The target is an ImmA/IrrE family metallo-endopeptidase, or possibly one domain of it.

Target sequence: MDYDLALRKVLNKGFSYGVGFILESLRADFVSRCIPSQRKIILNTNTDPNKIPFIAGHELGHYVNGDNGICYYTPSSTLQAEAQADNYSVNLMYEIAEEQEIYFSNPIEFANAFSIPSNRLEAVNKLAHKHKSIFYIE

Starting binder: SPEAVFERAVERARRGELPPGVRLFVVSDENLPRFGLRVTKEERVGDMRVALAEDADGQEWLVLALPLEDN

Modelled complex:
């Protein structure tokens, strides 16, 4: 997997929405975030490079979904926003794999290749139907 | 120094790499004007534009401007 190319594809998707990205190596506990009012996303690059494309897609998901970076009123609404941002990013990773013609044996190998969190495997499996072309036919 | 950071960014761009380890603003060429940045120095490297720019507060930015891809 060429993770720099994958990241560039996510950045380009963001450009189509008018988004600019701030890439910076910050404290390891600094959480990447979007600033919708400024059309900006801050990506903390102080992490494994293989995680950055999915993280960037997650923040773009927040921007596209209209999450304004404000505290949600309940934990359940916060969990839904995070899950929807993750689902957005999982779909982007599928599209990137399709465009690059990268093939996997199963959805778990796809998730490992893009460093998708294990708590999102249900979303990975559900979306696999829409992206069958990246799995070996046997 | 800004000049040294700029020159290292140009060198990495010549290798097809994103500039590392500094605050970098990455944007499309088409969107760059909407962010209020005044470009003070630039060099084109393939399809990328590496630039130094100033924002309205006088803060200096290293900018990587990329083409918007149609898909």
């Amino acid at each position: 997997m060429d993770y720099d190319l994958a990241l560039r594809k996510v950045l380009n998707k963001g450009f189509s929405y008018g988004v600019g990205f701030i890439l910076e190596s910050l404290r390891a506990d600094f959480v990447s975030r979007c600033i919708p009012s400024q059309r900006k996303i801050i990506l903390n690059t102080n992490t494994d490079p293989n995680k950055i494309p999915f993280i960037a897609g997650h923040e773009l998901g927040h921007y596209v979904n209209g999450d304004n970076g404000i505290c949600y009123y309940t934990p359940s609404s916060t969990l839904q926003a995070e899950a929807q941002a993750d689902n957005y990013s999982v779909n982007l990773m599928y599209e990137i794999a399709e465009e690059q013609e990268i093939y996997f044996s199963n959805p778990i190998e796809f998730a490992n290749a893009f460093s998708i969190p294990s708590n999102r495997l249900e979303a990975v499996n559900k979306l696999a139907h829409k992206h069958k072309s990246i799995f070996y036919i046997e | 120094s800004p000049e040294a950071v700029f020159e290292r960014a140009v060198e990495r761009a010549r290798r097809g790499e994103l500039p590392p380890g500094v605050r970098l603003f990455v944007v499309s060429d088409e969107n760059l004007p909407r962010f209020g940045l005044r470009v003070t120095k630039e060099e084109r490297v393939g399809d990328m534009r590496v630039a130094l720019a100033e924002d309205a507060d006088g803060q200096e930015w290293l900018v990587l401007a990329l083409p918007l891809e149609d898909n």

All structures and all effects of sequence changes are inferred from computer predictions, not measured.

## Variant 1: p.Arg23Tyr

The binder's Arg23, in a loop just before its first strand, lies against target Glu24 and forms a salt bridge with it. Tyrosine here is predicted to be severely damaging, so the starting design remains the current lead. The variant cannot be placed reliably on the target. Losing a flexible, positive side chain beside an acidic residue is a plausible cause.

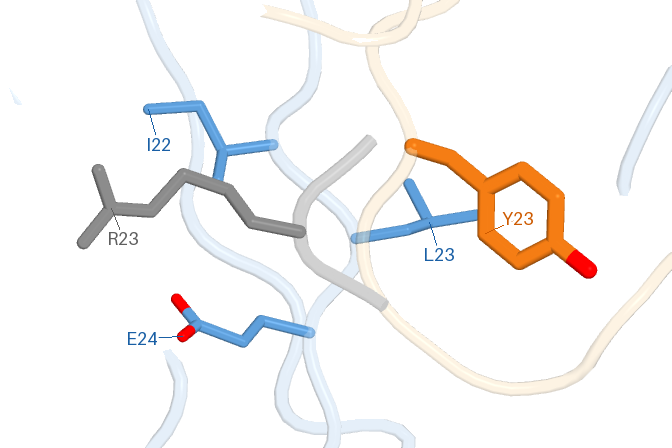
p.Arg23Tyr overlaid on the earlier design's pose near target Ile22, Leu23 and Glu24, with the old side chain gray, the new one orange and target residues blue. In every panel, a dashed line is a polar contact in that particular model; a bond that most other predictions lack is treated as absent in the text.

## Variant 2: p.Glu69Met

Near the binder's C-terminus, loop residue Glu69 forms a salt bridge with target Lys9 and meets target Asn12 through packing and a backbone hydrogen bond. The replacement is predicted to be tolerated but brings no gain and is not kept. Methionine retains both Asn12 contacts. The salt bridge goes, as do the links from binder Pro67 to target Asn12 and binder Leu68 to target Ser16, suggesting that none is essential.

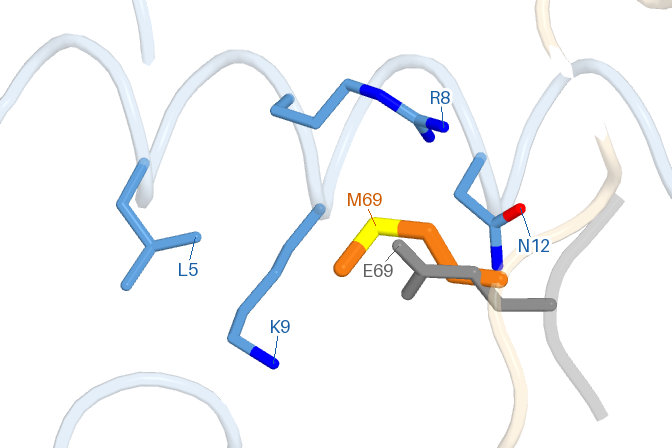
p.Glu69Met with target Leu5, Arg8, Lys9 and Asn12.

## Variant 3: p.Arg12Ala

Arg12 sits in the binder's first helix and has no consistent contact with the target. The alanine variant is expected to be a stronger binder and becomes the current lead. Ala12 does not reach the target either, so direct contacts cannot explain the gain. Alanine suits helices and may help the binder's own fold.

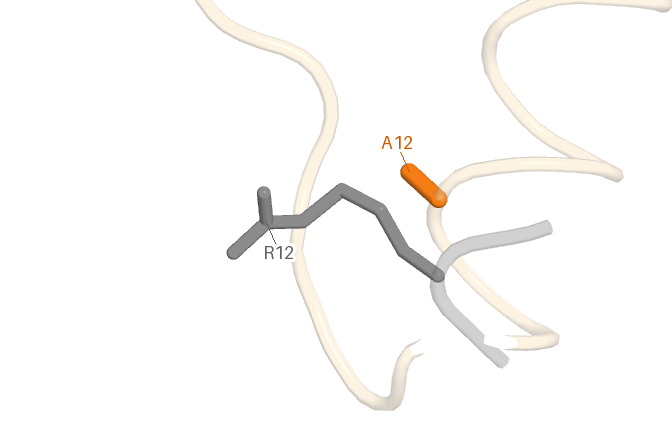
p.Arg12Ala, with no target residue near enough to show.

## Variant 4: p.Arg23Ile

In the current lead, binder Arg23 rests on target Ile22 and Glu24, without the earlier salt bridge. Isoleucine is predicted to be damaging and is dropped. It still touches Glu24 but no longer Ile22. Like tyrosine, it lacks arginine's flexible reach and positive charge, and either could matter here.

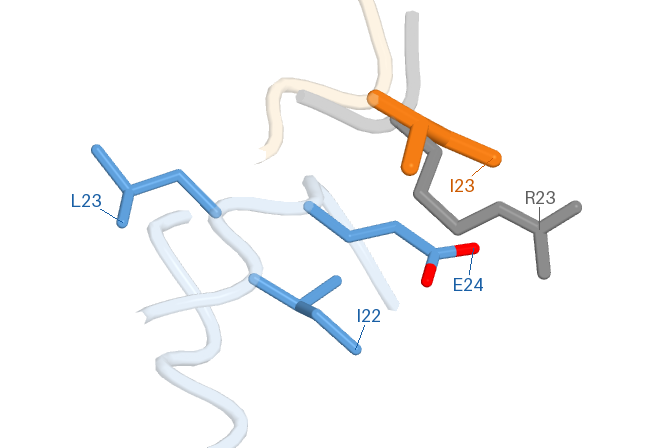
p.Arg23Ile beside target Ile22, Leu23 and Glu24.

## Variant 5: p.Ser28Met

Ser28, in the binder's first strand, sits against Phe15 on a target helix. With methionine, the design is expected to be a weaker binder, and the current lead stands. Met28 still meets Phe15, but binder Val27, Asn31 and Leu68 lose their packing on target Gly20, Gly18 and Phe15, respectively. This side chain may unsettle its neighbors without offering anything in return.

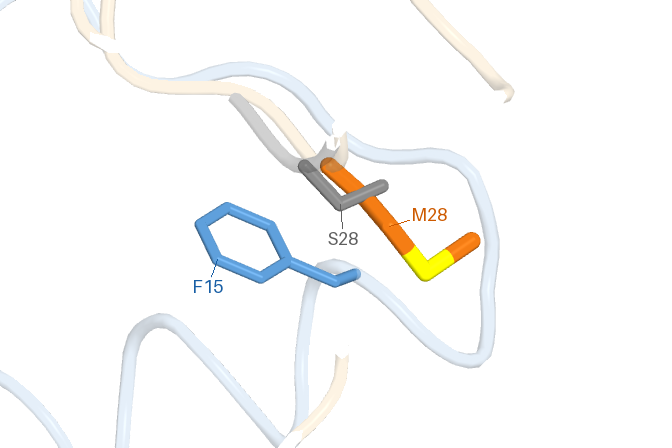
p.Ser28Met next to target Phe15.

## Variant 6: p.Glu42Ser

Glu42 belongs to the binder's second strand and has no lasting target contact. Serine is predicted to be tolerated, leaving the current lead unchanged. It too stays off the interface. Elsewhere, binder Phe35 gains contact with target Gly20 while binder Asn31 loses contact with target Gly18, an exchange that appears to matter little.

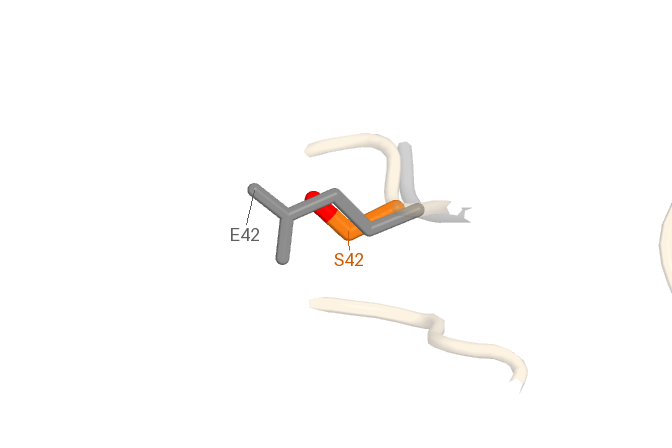
p.Glu42Ser, with no target residue close enough to draw.

## Variant 7: p.Ser28Pro

The binder's Ser28, the strand residue against target Phe15, now becomes proline. This is predicted to be severely damaging and is discarded. Pro28 still touches Phe15, and binder Phe35 picks up target Gly20. However, binder Val27 leaves Gly20, and binder Asn31 loses both its packing on target Gly18 and its hydrogen bond to the Phe15 backbone. Proline restricts backbone geometry and has no amide hydrogen, so it probably distorts the stretch that positions Asn31.

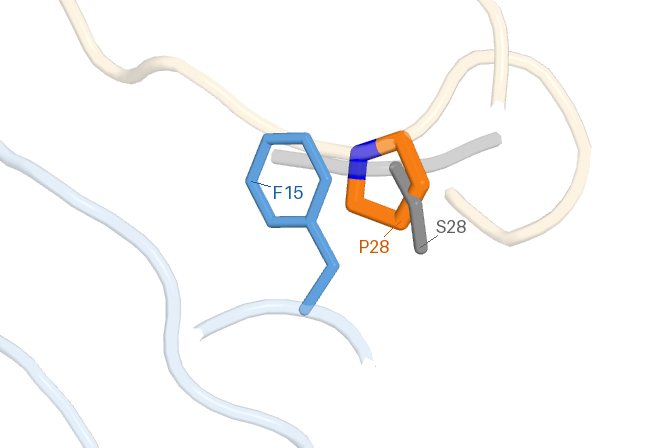
p.Ser28Pro next to target Phe15.

## Variant 8: p.Leu68Phe

Leu68, in the binder's C-terminal loop, leans on target Phe15. The phenylalanine variant is expected to bind about as well and is not carried forward. Its ring covers target Asn12, Phe15 and Ser16, while binder Val27 loses contact with target Gly20. There seems to be room for a larger hydrophobic residue, though touching more of the helix earns no predicted benefit.

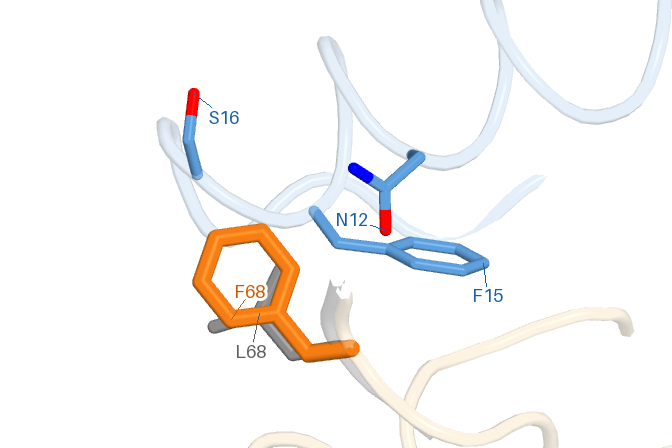
p.Leu68Phe with target Asn12, Phe15 and Ser16.

## Variant 9: p.Phe25Tyr

From the binder's first strand, Phe25 contacts target Gly20, Phe21, Ile22 and Lys40. Adding a hydroxyl to its ring is predicted to be damaging, so phenylalanine stays. Tyr25 keeps only Gly20 and Ile22. Binder Phe35 shifts from target Lys40 to Gly20, and binder Val27 and Asn31 lose their packing on target Gly20 and Gly18. The site appears closely fitted to phenylalanine, with little room for a polar tip.

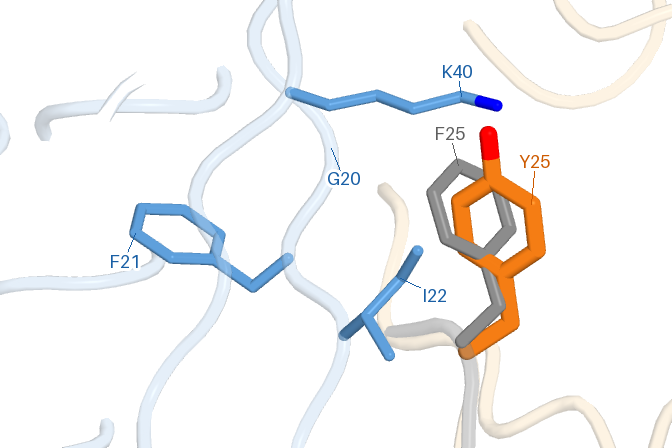
p.Phe25Tyr among target Gly20, Phe21, Ile22 and Lys40.

## Variant 10: p.Glu69Asp

Binder Glu69 pairs with target Lys9 and has packing and a backbone hydrogen bond with target Asn12. Shortening it to aspartate is predicted to be tolerated, and the current lead is retained. All these contacts survive, although binder Val27 parts from target Gly20. The flexible tail can probably accommodate either acid.

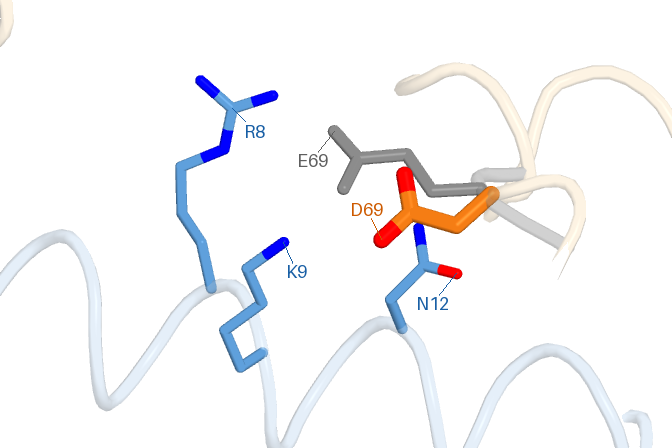
p.Glu69Asp with target Arg8, Lys9 and Asn12.

## Variant 11: p.Trp61Met

Trp61 reaches from the binder's fourth strand to target Ile22. No appreciable change in binding is predicted with methionine, which is not adopted. Met61 makes no consistent target contact, so the tryptophan's contribution looks dispensable, perhaps because binder Arg23 and Phe25 also cover Ile22.

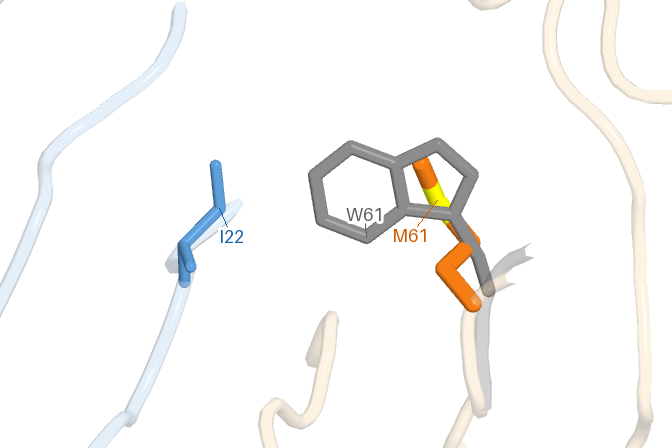
p.Trp61Met near target Ile22.

## Variant 12: p.Ser28Leu

Leucine takes the place of binder Ser28, which touches target Phe15. The replacement is predicted to be tolerated but does not displace the current lead. Leu28 keeps the Phe15 contact, and the same three neighboring contacts vanish as with methionine. This time, though, binder Leu66 and Glu69 gain packing on target Arg8, which may compensate. Size alone therefore does not explain the outcomes at this position.

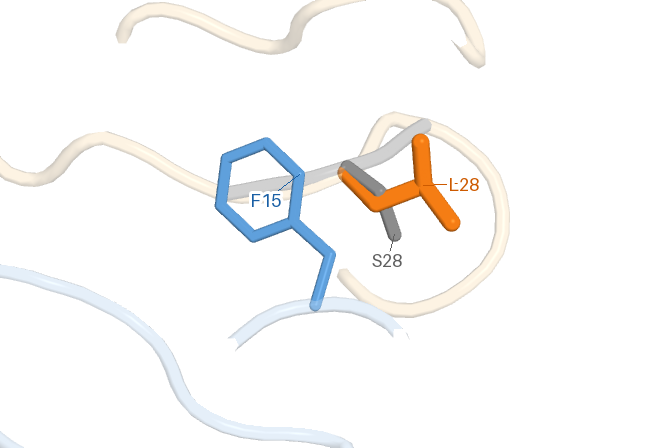
p.Ser28Leu next to target Phe15.

## Variant 13: p.Phe25Met

Methionine replaces the binder's Phe25, whose ring spans target Gly20, Phe21, Ile22 and Lys40. A weaker binder is expected, and the variant is set aside. Met25 only grazes Phe21, Ile22 and Lys40, and binder Phe35 contacts target Gly20 in place of binder Val27. Taken with the tyrosine result, this suggests that the site needs a flat, nonpolar ring, and that neither hydrophobicity nor aromaticity alone is enough.

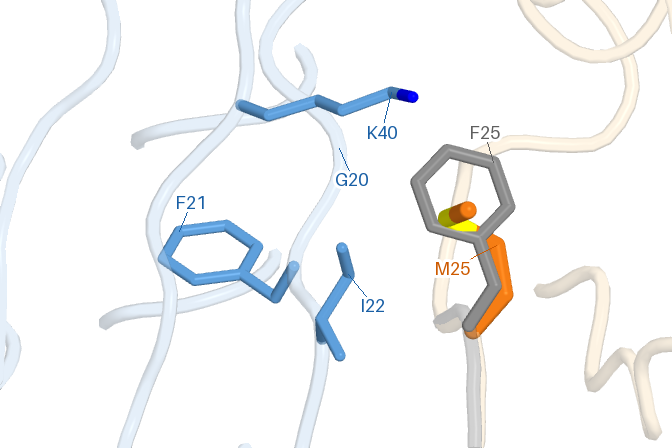
p.Phe25Met among target Gly20, Phe21, Ile22 and Lys40.

## Variant 14: p.Met48Gln

Met48, in the binder's third strand, has no regular contact with the target. Glutamine is predicted to be advantageous and joins p.Arg12Ala in the current lead. Gln48 just brushes target Arg8, and binder Val26 regains a contact with target Leu11 that the starting design had. A polar amide may suit the arginine's surroundings better than methionine does, but so light a touch leaves the cause uncertain.

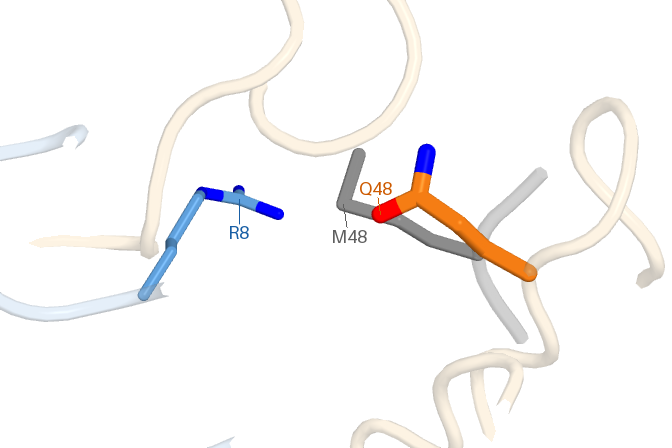
p.Met48Gln near target Arg8.

## Variant 15: p.Arg23Asn

The binder's Arg23, still lying across target Ile22 and Glu24, is exchanged for asparagine. The change is predicted to be severely damaging and is rejected. No dependable bound arrangement emerges. Aromatic, branched and small polar residues have all fared worse here, which points to arginine's combination of length and charge without separating the two.

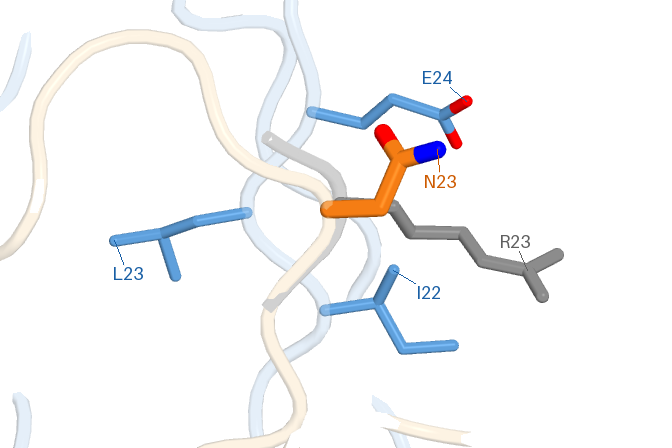
p.Arg23Asn overlaid on the earlier design's pose, with target Ile22, Leu23 and Glu24.

## Variant 16: p.Val27Asn

Val27, in the binder's first strand, lies over target Gly20. The asparagine variant is expected to be a much weaker binder, so valine remains. Where this variant would sit on the target is unclear. Several tolerated variants lose the Gly20 contact, so that loss alone is an unlikely explanation. More probably, valine's branched, nonpolar side chain supports the strand that pairs with the target, a role asparagine fills poorly.

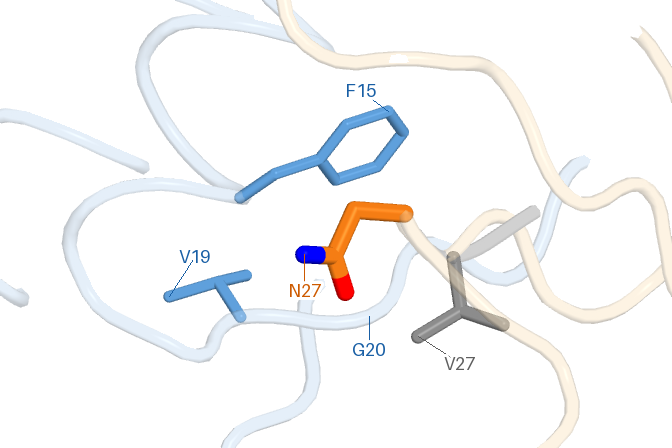
p.Val27Asn overlaid on the earlier design's pose, with target Phe15, Val19 and Gly20.

## Variant 17: p.Phe35Leu

Phe35, on the binder's second helix, rests against target Arg39 and Lys40. Leucine is predicted to be highly damaging and is not kept. Leu35 has no consistent target contact, binder Val27 loses target Gly20, and binder Asn31 loses both target Gly18 and its hydrogen bond to the target's Phe15 backbone. An aromatic face can lie along arginine and lysine side chains and attract their charges. The smaller leucine probably fails to hold this helix in place.

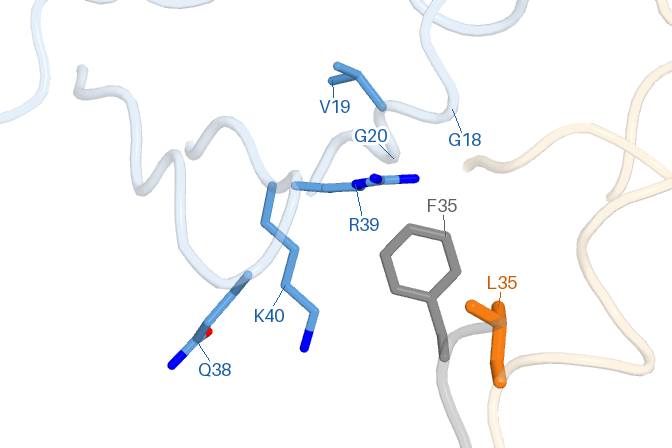
p.Phe35Leu with target Gly18, Val19, Gly20, Gln38, Arg39 and Lys40.

## Variant 18: p.Glu69Asp

In the current lead, binder Glu69 makes only a backbone hydrogen bond with target Asn12. Aspartate is again predicted to be tolerated and is not taken up. It keeps that bond, packs against Asn12 and restores the salt bridge to target Lys9. As with methionine, the bridge seems to count for little, perhaps because it is exposed to water.

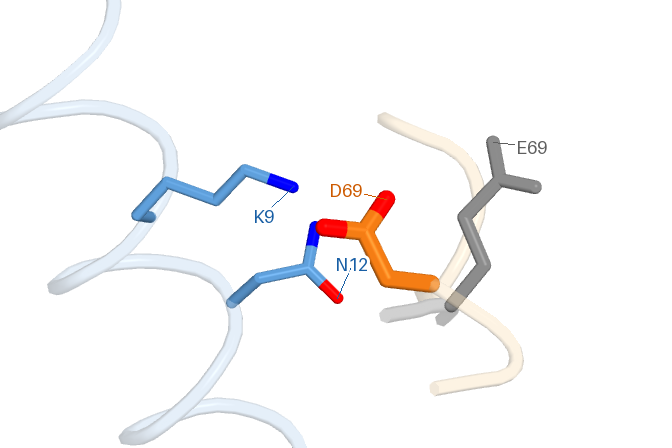
p.Glu69Asp with target Lys9 and Asn12.

## Variant 19: p.Asn71Asp

The binder's terminal residue, Asn71, makes only glancing contact with target Lys9 and Glu99. With aspartate, binding is expected to be essentially unchanged, and the current lead holds. Asp71 has no stable target contact, consistent with a loose chain end that contributes little.

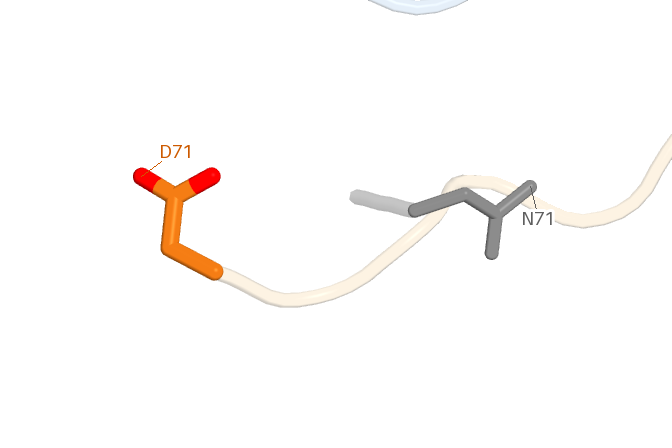
p.Asn71Asp, with the old binder overlaid on the new pose and no target residue near enough to show.

## The final design

The best design overall is variant 14, carrying p.Arg12Ala + p.Met48Gln. It is expected to be a much stronger binder than the starting design, and its interface is modelled with confidence.

Final binder: SPEAVFERAVEAARRGELPPGVRLFVVSDENLPRFGLRVTKEERVGDQRVALAEDADGQEWLVLALPLEDN

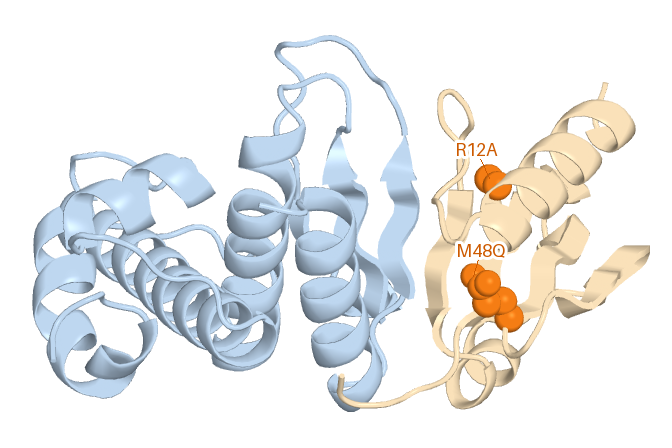
The whole final complex, with the target pale blue, the binder pale orange and the side chains that differ from the start as orange spheres.

## What this target wants

The predictions favor a binder that pairs a strand with the target's own, through backbone hydrogen bonds from binder Leu24 to target Leu23 and from binder Val26 to target Phe21. Around this pairing, they favor four binder side chains: a long, positive arginine at 23 over target Ile22 and Glu24; phenylalanine at 25 across target Gly20 to Ile22 and Lys40; a nonpolar, strand-forming valine at 27 over target Gly20; and an aromatic ring at 35 against target Arg39 and Lys40. Every replacement tried at these positions is predicted to be damaging, even the modest changes to Phe25 and Phe35.

Target Phe15 gathers binder Ser28, Asn31, Leu66 and Leu68. At binder position 28, the predictions accept serine or leucine and disfavor methionine and especially proline. The hydrogen bond from binder Asn31 to the Phe15 backbone looks worth protecting, since two severely damaging variants lose it, though Asn31 itself was never replaced.

Binder positions 42, 61, 68, 69 and 71 accept the replacements tried, and extra contacts from the tail bring no predicted gain. Both predicted improvements, alanine at 12 and glutamine at 48, lie outside the main contact surface. The predictions thus favor preserving the paired strand and its flanking side chains while refining the scaffold around them.